Researcher: The target is a cupin type-2 domain-containing protein from Hyphomicrobiales, possibly just one domain of it: MMPQKDVQISVSTYDIPAGAKLPEHKHPHPRYGYMQSGTLRVTNLDVNKTETYSAGSFILEAVDQWHKAENIGSEPVKLLVIDVKPKGAVATVLKAD

The starting nanobody, numbered sequentially along its chain, is: EVQLVESGGGLVQPGGSLRLSCTTSTSLSNIKIIGWYRQAPGKQRELVASISKSGRKKYADSMKGRFTISRDNARNTVFLEMNNLTTEDTAVYYCNADVFIQIFIVQEYWGQGTQVTVSS

Predicted structure:
Amino acid sequence: MMPQKDVQISVSTYDIPAGAKLPEHKHPHPRYGYMQSGTLRVTNLDVNKTETYSAGSFILEAVDQWHKAENIGSEPVKLLVIDVKPKGAVATVLKAD
Amino acid sequence: EVQLVESGGGLVQPGGSLRLSCTTSTSLSNIKIIGWYRQAPGKQRELVASISKSGRKKYADSMKGRFTISRDNARNTVFLEMNNLTTEDTAVYYCNADVFIQIFIVQEYWGQGTQVTVSS
């Protein structure tokens, strides 16, 4: 097994209020999510597929594919996020308007 | 909590002009898109005009050439100039914005509305 020389693991949390949205974006590197609370609808725009996640669910996001999300519930979405990326690399790219 | 405050509505004769203002409690740099919707009695709310953070403007087809959206970033204010008004333009006009509440999270806000009445 080769050592990982430039890779960092970052852990973050997001608090997404009811009705709030994540506009179209992508992750150039692997990102994993864990739903701590709420209901999140995620649409992968590259493959035109929509899934809904609830508390206790893991989200395995496709690398480098455009997607958007919305809190469709009445409670805040609390989302734990793990990024595995090279040091200094961006985790998220927003689509230009 | 973001607030949108409209002003400039009122009574105007057909053929007249009016300028609406929407002042935001947040910097316009925090807004993904802001604009105007209207709702006449018995009709659905419809887009009138919007302007994006980058300055790209969009108008409903029926308003082309008569209405102009603009902004003043220093005053956190967006304007709707309405010309050649007709009775069909009578409606409540609402300011609407999609505001970044975090770098990648957007929430929608509405103003309380301002009445525009076009009548002889």

Modeller: All structures and binding effects here are computed estimates, untested by experiment.

Researcher: Round one is Q107W in CDR3, where the glutamine grazes target Pro17 and Ala18. What happens?

Modeller: Computed binding goes down sharply, and no reliable pose emerges. The large indole may not fit beside that target loop.

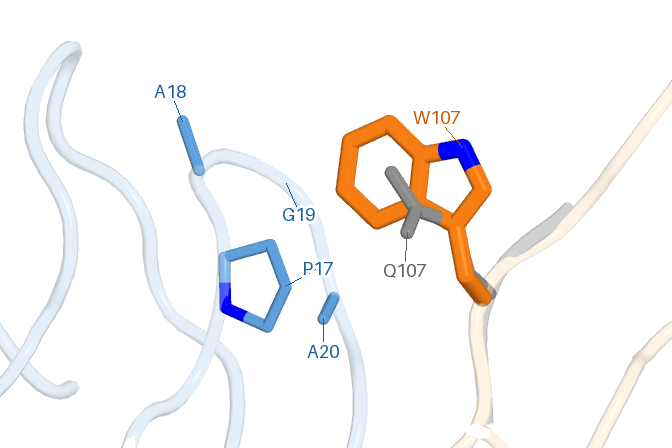
Q107W near target Pro17, Ala18, Gly19 and Ala20, with the old side chain gray, the new one orange and the target blue. The close-ups each come from a single predicted structure, whose polar contacts are dashed; the text counts only contacts that most of the models share.

Researcher: What about S54K/I103W? Ser54 in CDR2 hydrogen-bonds to target Asp97, while Ile103 in CDR3 has no steady partner.

Modeller: The pair ranks worse, with an uncertain pose. Losing the serine's bond or adding bulk could each be responsible.

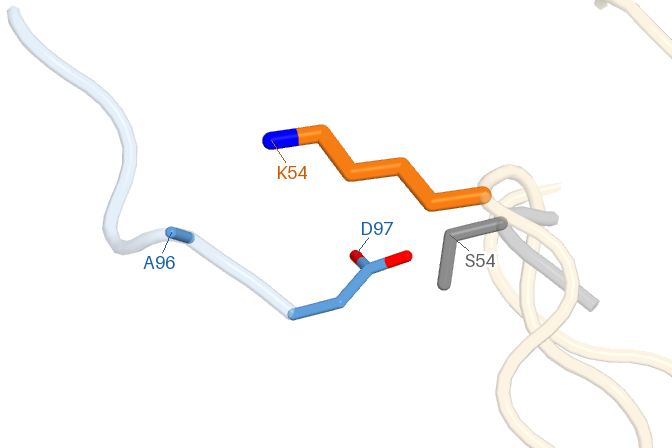
S54K beside target Ala96 and Asp97.

Researcher: And I103F alone, at that same unengaged position?

Modeller: The predicted effect is positive, making this the current lead. Phe103 rests against target Tyr14, and the binder's Phe104 gains contact with target Tyr14, Leu22 and His25. The added ring may help seat the loop on this largely nonpolar patch.

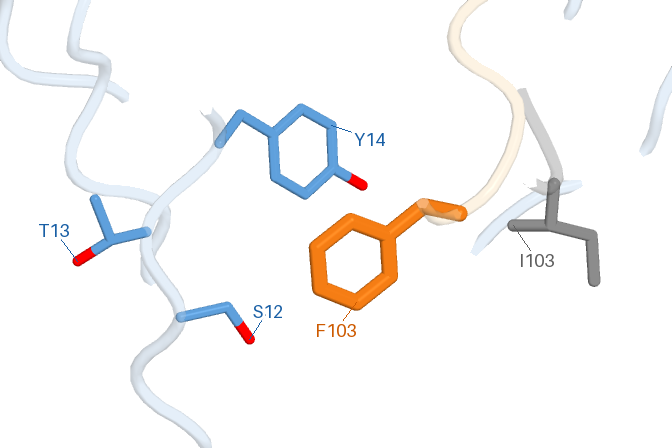
I103F with target Ser12, Thr13 and Tyr14.

Researcher: Next is R56K/F104P. Arg56 in CDR2 lies against target Asp97 and hydrogen-bonds to its backbone. Phe104 touches target Tyr14, Leu22, His25, Thr92 and Leu94.

Modeller: Computed binding goes up, and both swaps join the current lead. Lys56 keeps the hydrogen bond, and Pro104 retains target Leu22, His25 and Thr92. The binder's Phe103 now reaches target Thr92 and Leu94, and its Val106 leans on target Lys21. Proline may stiffen the loop while making room for the neighboring ring, though neither swap is isolated.

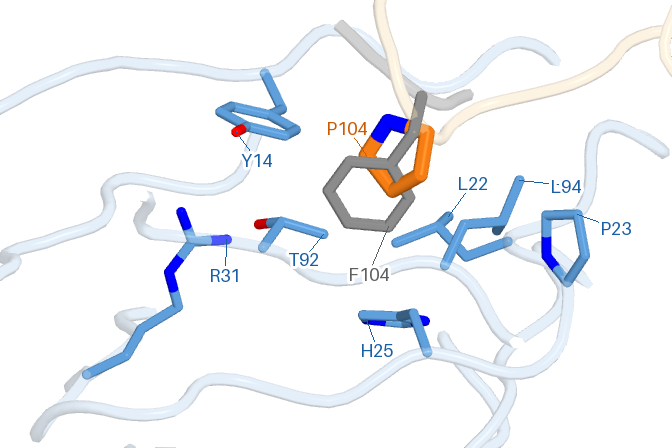
F104P among target Tyr14, Leu22, His25, Thr92 and Leu94.

Researcher: How does I33T fare? Ile33 in CDR1 has no lasting target contact.

Modeller: The predicted effect is about neutral, so the current lead stands. Threonine finds no partner either, which probably explains the indifference.

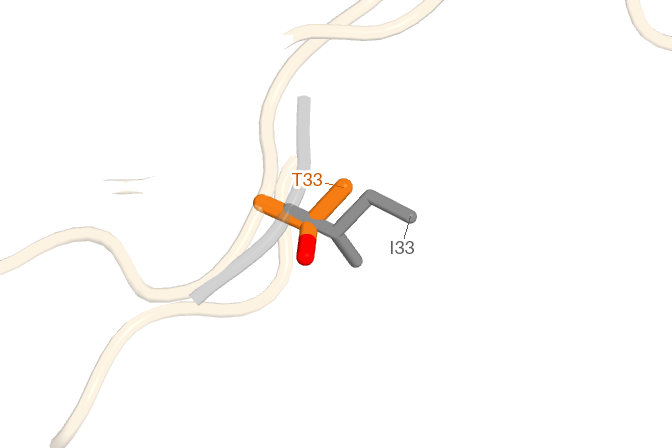
I33T, with no target residue close enough to draw.

Researcher: Now K32R/K53N/I105L/Q107R. Lys32 rests on target Pro23, and Lys53 brushes target Asp97. Ile105 sits against target Tyr14, Ile16 and Leu22, and Gln107 against target Pro17.

Modeller: The set is computed to be strongly unfavorable. Arg32 keeps its contact, Asn53 has none, Arg107 bonds to the backbone of target Ala18, and the binder's Asp98 forms a salt bridge with target Lys21. But Leu105 trades target Tyr14 for Ala20 and Lys21, and the binder's Pro104 loses target His25. The new polar links may not repay the disturbed packing.

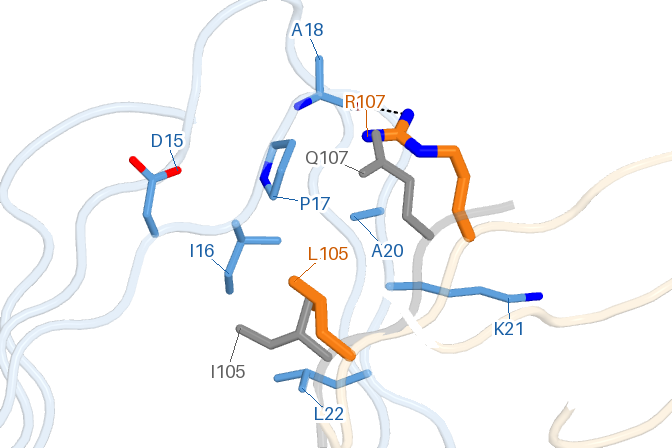
I105L/Q107R near target Ile16, Pro17, Ala18, Ala20, Lys21 and Leu22.

Researcher: What of K32I/P104I/I105G/V106M? Lys32 meets target Pro23, Pro104 meets target Leu22, His25 and Thr92, and Ile105 covers target Tyr14, Ile16 and Leu22. Val106 touches target Lys21 and Pro23, with a backbone-to-backbone hydrogen bond to that lysine.

Modeller: It ranks far worse and has no dependable pose. Glycine removes a central hydrophobic side chain, a plausible cause, but the other swaps could contribute.

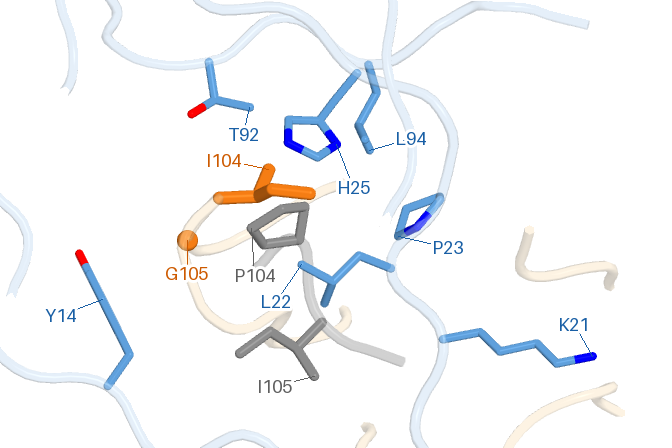
P104I/I105G facing target Tyr14, Leu22, His25, Thr92 and Leu94.

Researcher: Take V106Y by itself, replacing the valine that lies on target Lys21 and Pro23.

Modeller: Computed binding goes down steeply. Tyr106 preserves the backbone bond and adds target Leu22, yet the binder's Pro104 comes away from target His25. Valine is compact and favors an extended backbone; a large ring may push the loop out of place.

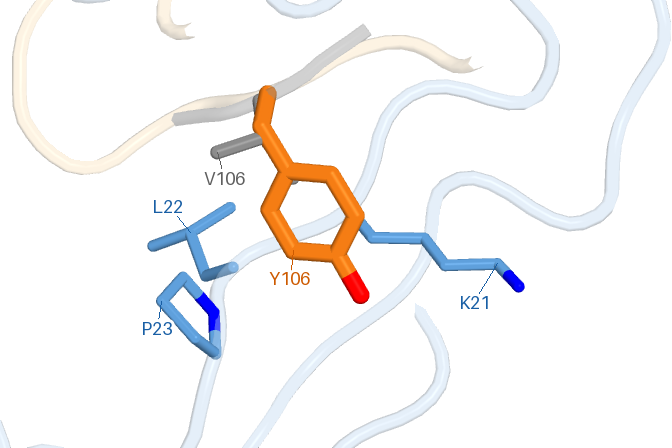
V106Y against target Lys21, Leu22 and Pro23.

Researcher: And I105K/V106F? These residues cover target Tyr14, Ile16 and Leu22, and target Lys21 and Pro23, respectively.

Modeller: The predicted effect is strongly negative, and the binder cannot be placed reliably. A charge on nonpolar surface and another ring at 106 are both plausible costs.

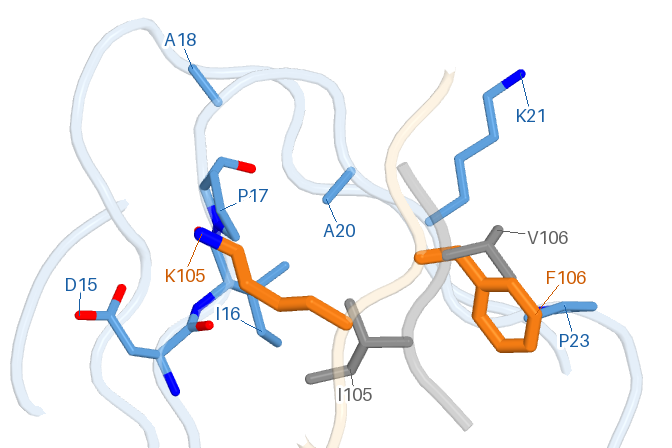
I105K/V106F laid onto the earlier pose, near target Ile16, Pro17, Lys21 and Pro23.

Researcher: Consider K56H/F100W/I101D/V106R. Lys56 bonds to the backbone of target Asp97. In CDR3, Phe100 touches target Leu94, Ile101 target Pro17, and Val106 target Lys21 and Pro23.

Modeller: That ranks much worse, without a trustworthy pose. Two hydrophobic contacts become charged, including an arginine beside the target's lysine, which could be costly. Individual effects cannot be separated.

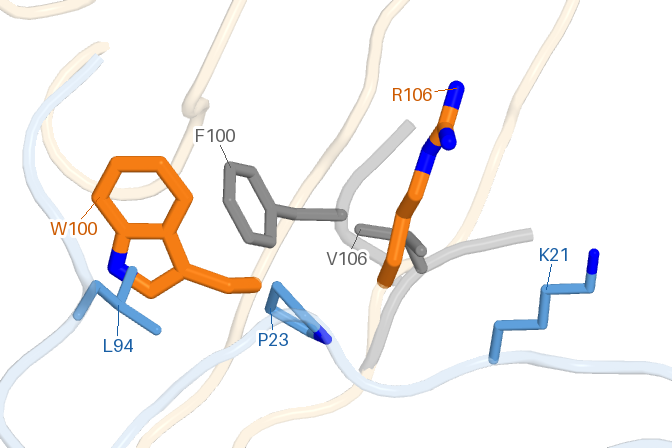
V106R/F100W with target Lys21, Pro23 and Leu94.

Researcher: What does K56A/Q107I do? Lys56 has that bond to target Asp97, and Gln107 rests on target Pro17.

Modeller: It is computed to be unfavorable. Ile107 keeps target Pro17 and adds Ala20, but Ala56 only skims target Asp97. The lost bond may outweigh the added packing, or isoleucine may itself suit the site poorly.

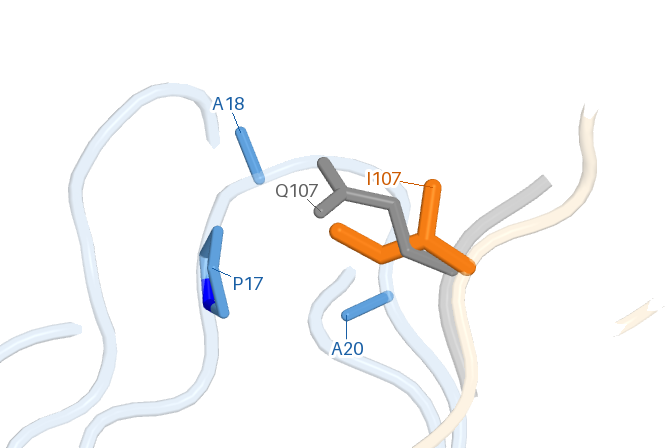
Q107I beside target Pro17, Ala18 and Ala20.

Researcher: Next comes K32Y/I33T/K53L/S54F. Lys32 contacts target Pro23, Ile33 has no partner, Lys53 grazes target Asp97, and Ser54 hydrogen-bonds to it.

Modeller: This ranks better, and all four swaps enter the current lead. Tyr32 spans target Pro23 and Leu94, while Phe54 lies along target Leu94, Lys95, Ala96 and Asp97. Leu53 just brushes target Leu94, and Thr33 remains unengaged. Broader aromatic packing seems to compensate for losing the hydrogen bonds from binder positions 54 and 56, though no single swap can take the credit.

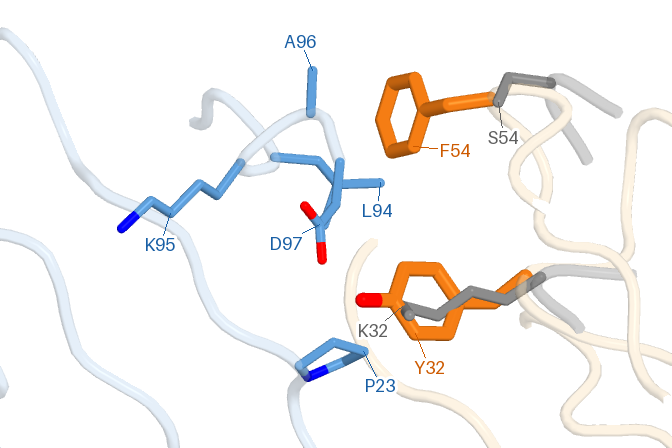
S54F/K32Y against target Pro23, Leu94, Lys95, Ala96 and Asp97.

Researcher: How about Y32V/Q102W/P104L/V106W? Tyr32 has those new contacts, and Gln102 touches target Tyr14 and bonds to the backbone of target Thr13. Pro104 sits on target Leu22, His25 and Thr92, and Val106 on target Lys21 and Pro23.

Modeller: Computed binding goes down heavily, leaving the pose unresolved. Three larger side chains may overcrowd the CDR3 interface, while valine at 32 gives up a ring.

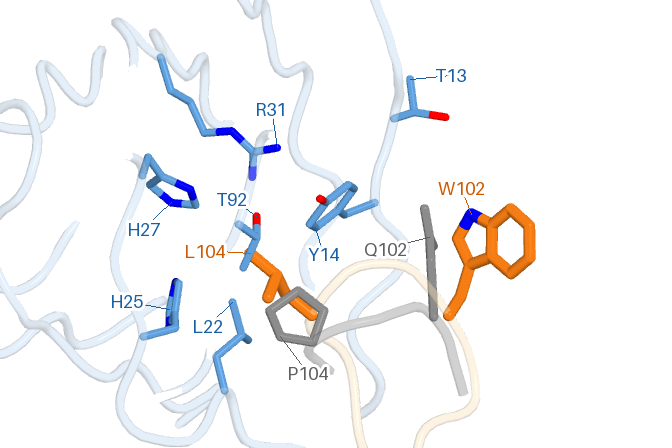
Q102W/P104L laid onto the earlier pose, near target Thr13, Tyr14, Leu22, His25 and Thr92.

Researcher: Then F54S/F103T/P104A/I105V? Phe54 covers target Leu94 through Asp97, and Phe103 target Thr92 and Leu94. Pro104 holds target Leu22, His25 and Thr92, and Ile105 target Tyr14, Ile16 and Leu22.

Modeller: The predicted effect is negative. The binder's Ser54 and Lys56 regain their bonds to target Asp97, its Gln102 adds one to the backbone of target Asp15, and Val105 keeps the isoleucine's partners. However, Thr103 and Ala104 make only glancing contact. The extra hydrogen bonds apparently cannot replace the lost packing.

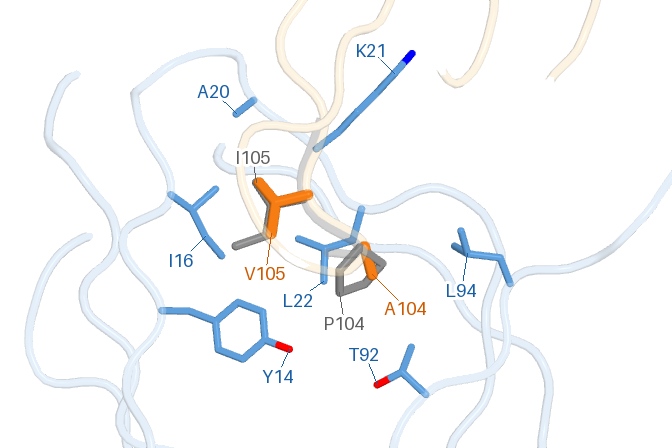
I105V/P104A with target Tyr14, Ile16, Leu22, Thr92 and Leu94.

Researcher: What follows from F54L/V106P? Phe54 lines target Leu94 through Asp97, and Val106 pairs with the backbone of target Lys21.

Modeller: The pair is computed to be highly unfavorable, with no convincing pose. Proline lacks a backbone NH and could break that pairing, although the smaller residue at 54 may also matter.

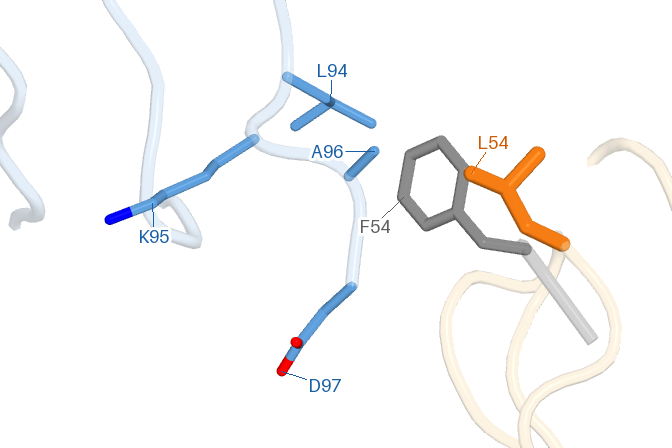
F54L laid onto the earlier pose, beside target Leu94, Lys95, Ala96 and Asp97.

Researcher: And F103E/P104G? Phe103 rests on target Thr92 and Leu94, and Pro104 on target Leu22, His25 and Thr92.

Modeller: It ranks far worse. Both new residues hardly reach the target, and the binder's Phe54 loses target Leu94. A charge and a flexible glycine probably undo both the hydrophobic packing and the loop's shape.

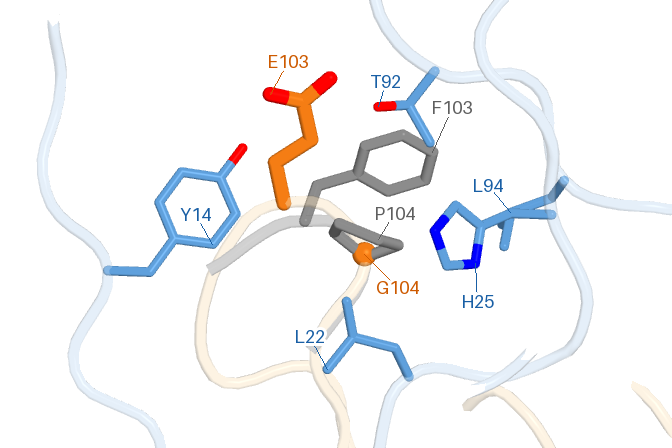
P104G/F103E near target Tyr14, Leu22, His25, Thr92 and Leu94.

Researcher: What about Q107N, shortening a glutamine that now only brushes target Pro17?

Modeller: Computed binding goes down. Asn107 skims target Ala18, Gly19 and Ala20 instead. Such faint contacts do not explain the decline.

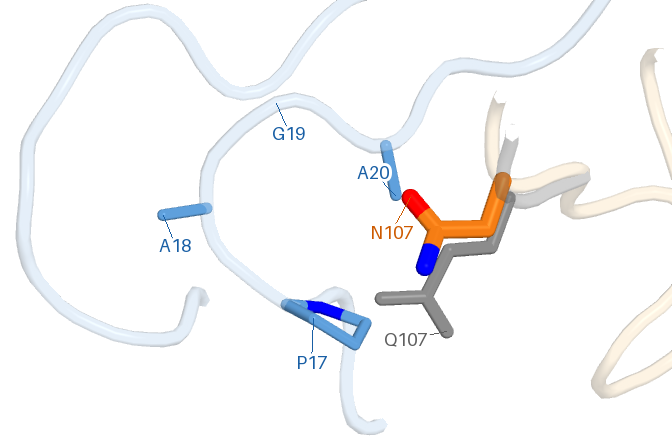
Q107N beside target Pro17, Ala18, Gly19 and Ala20.

Researcher: Which design is best overall?

Modeller: The round twelve design, carrying K32Y/I33T/K53L/S54F/R56K/I103F/F104P. It ranks far better than the start and has a confidently predicted interface. Its sequence is: EVQLVESGGGLVQPGGSLRLSCTTSTSLSNIYTIGWYRQAPGKQRELVASISLFGKKKYADSMKGRFTISRDNARNTVFLEMNNLTTEDTAVYYCNADVFIQFPIVQEYWGQGTQVTVSS

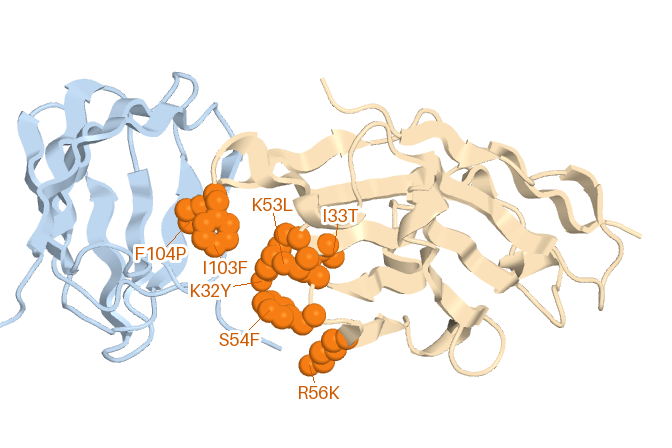
The whole final complex, with the target pale blue, the binder pale orange and side chains that differ from the start as orange spheres.

Researcher: So what does this target want from a binder?

Modeller: The predictions favor a closely fitted, mostly hydrophobic CDR3. That means Phe103 on target Thr92 and Leu94, Pro104 on target Leu22, His25 and Thr92, and Ile105 on target Tyr14, Ile16 and Leu22. Compact Val106 pairs with the backbone of target Lys21. Around them, Phe100 and Ile101 cover target Leu94 and Pro17, and Gln102 bonds to the backbone of target Thr13. Aromatics at binder positions 32 and 54, favored as part of a group, extend the contact over target Pro23 and Leu94 through Asp97.

The predictions argue against a large ring at binder position 106 and for keeping glutamine at 107. With less certainty, because those swaps come in combinations, they also disfavor proline at 106, charges or glycine at 103 through 105, and trading close packing for extra polar bonds.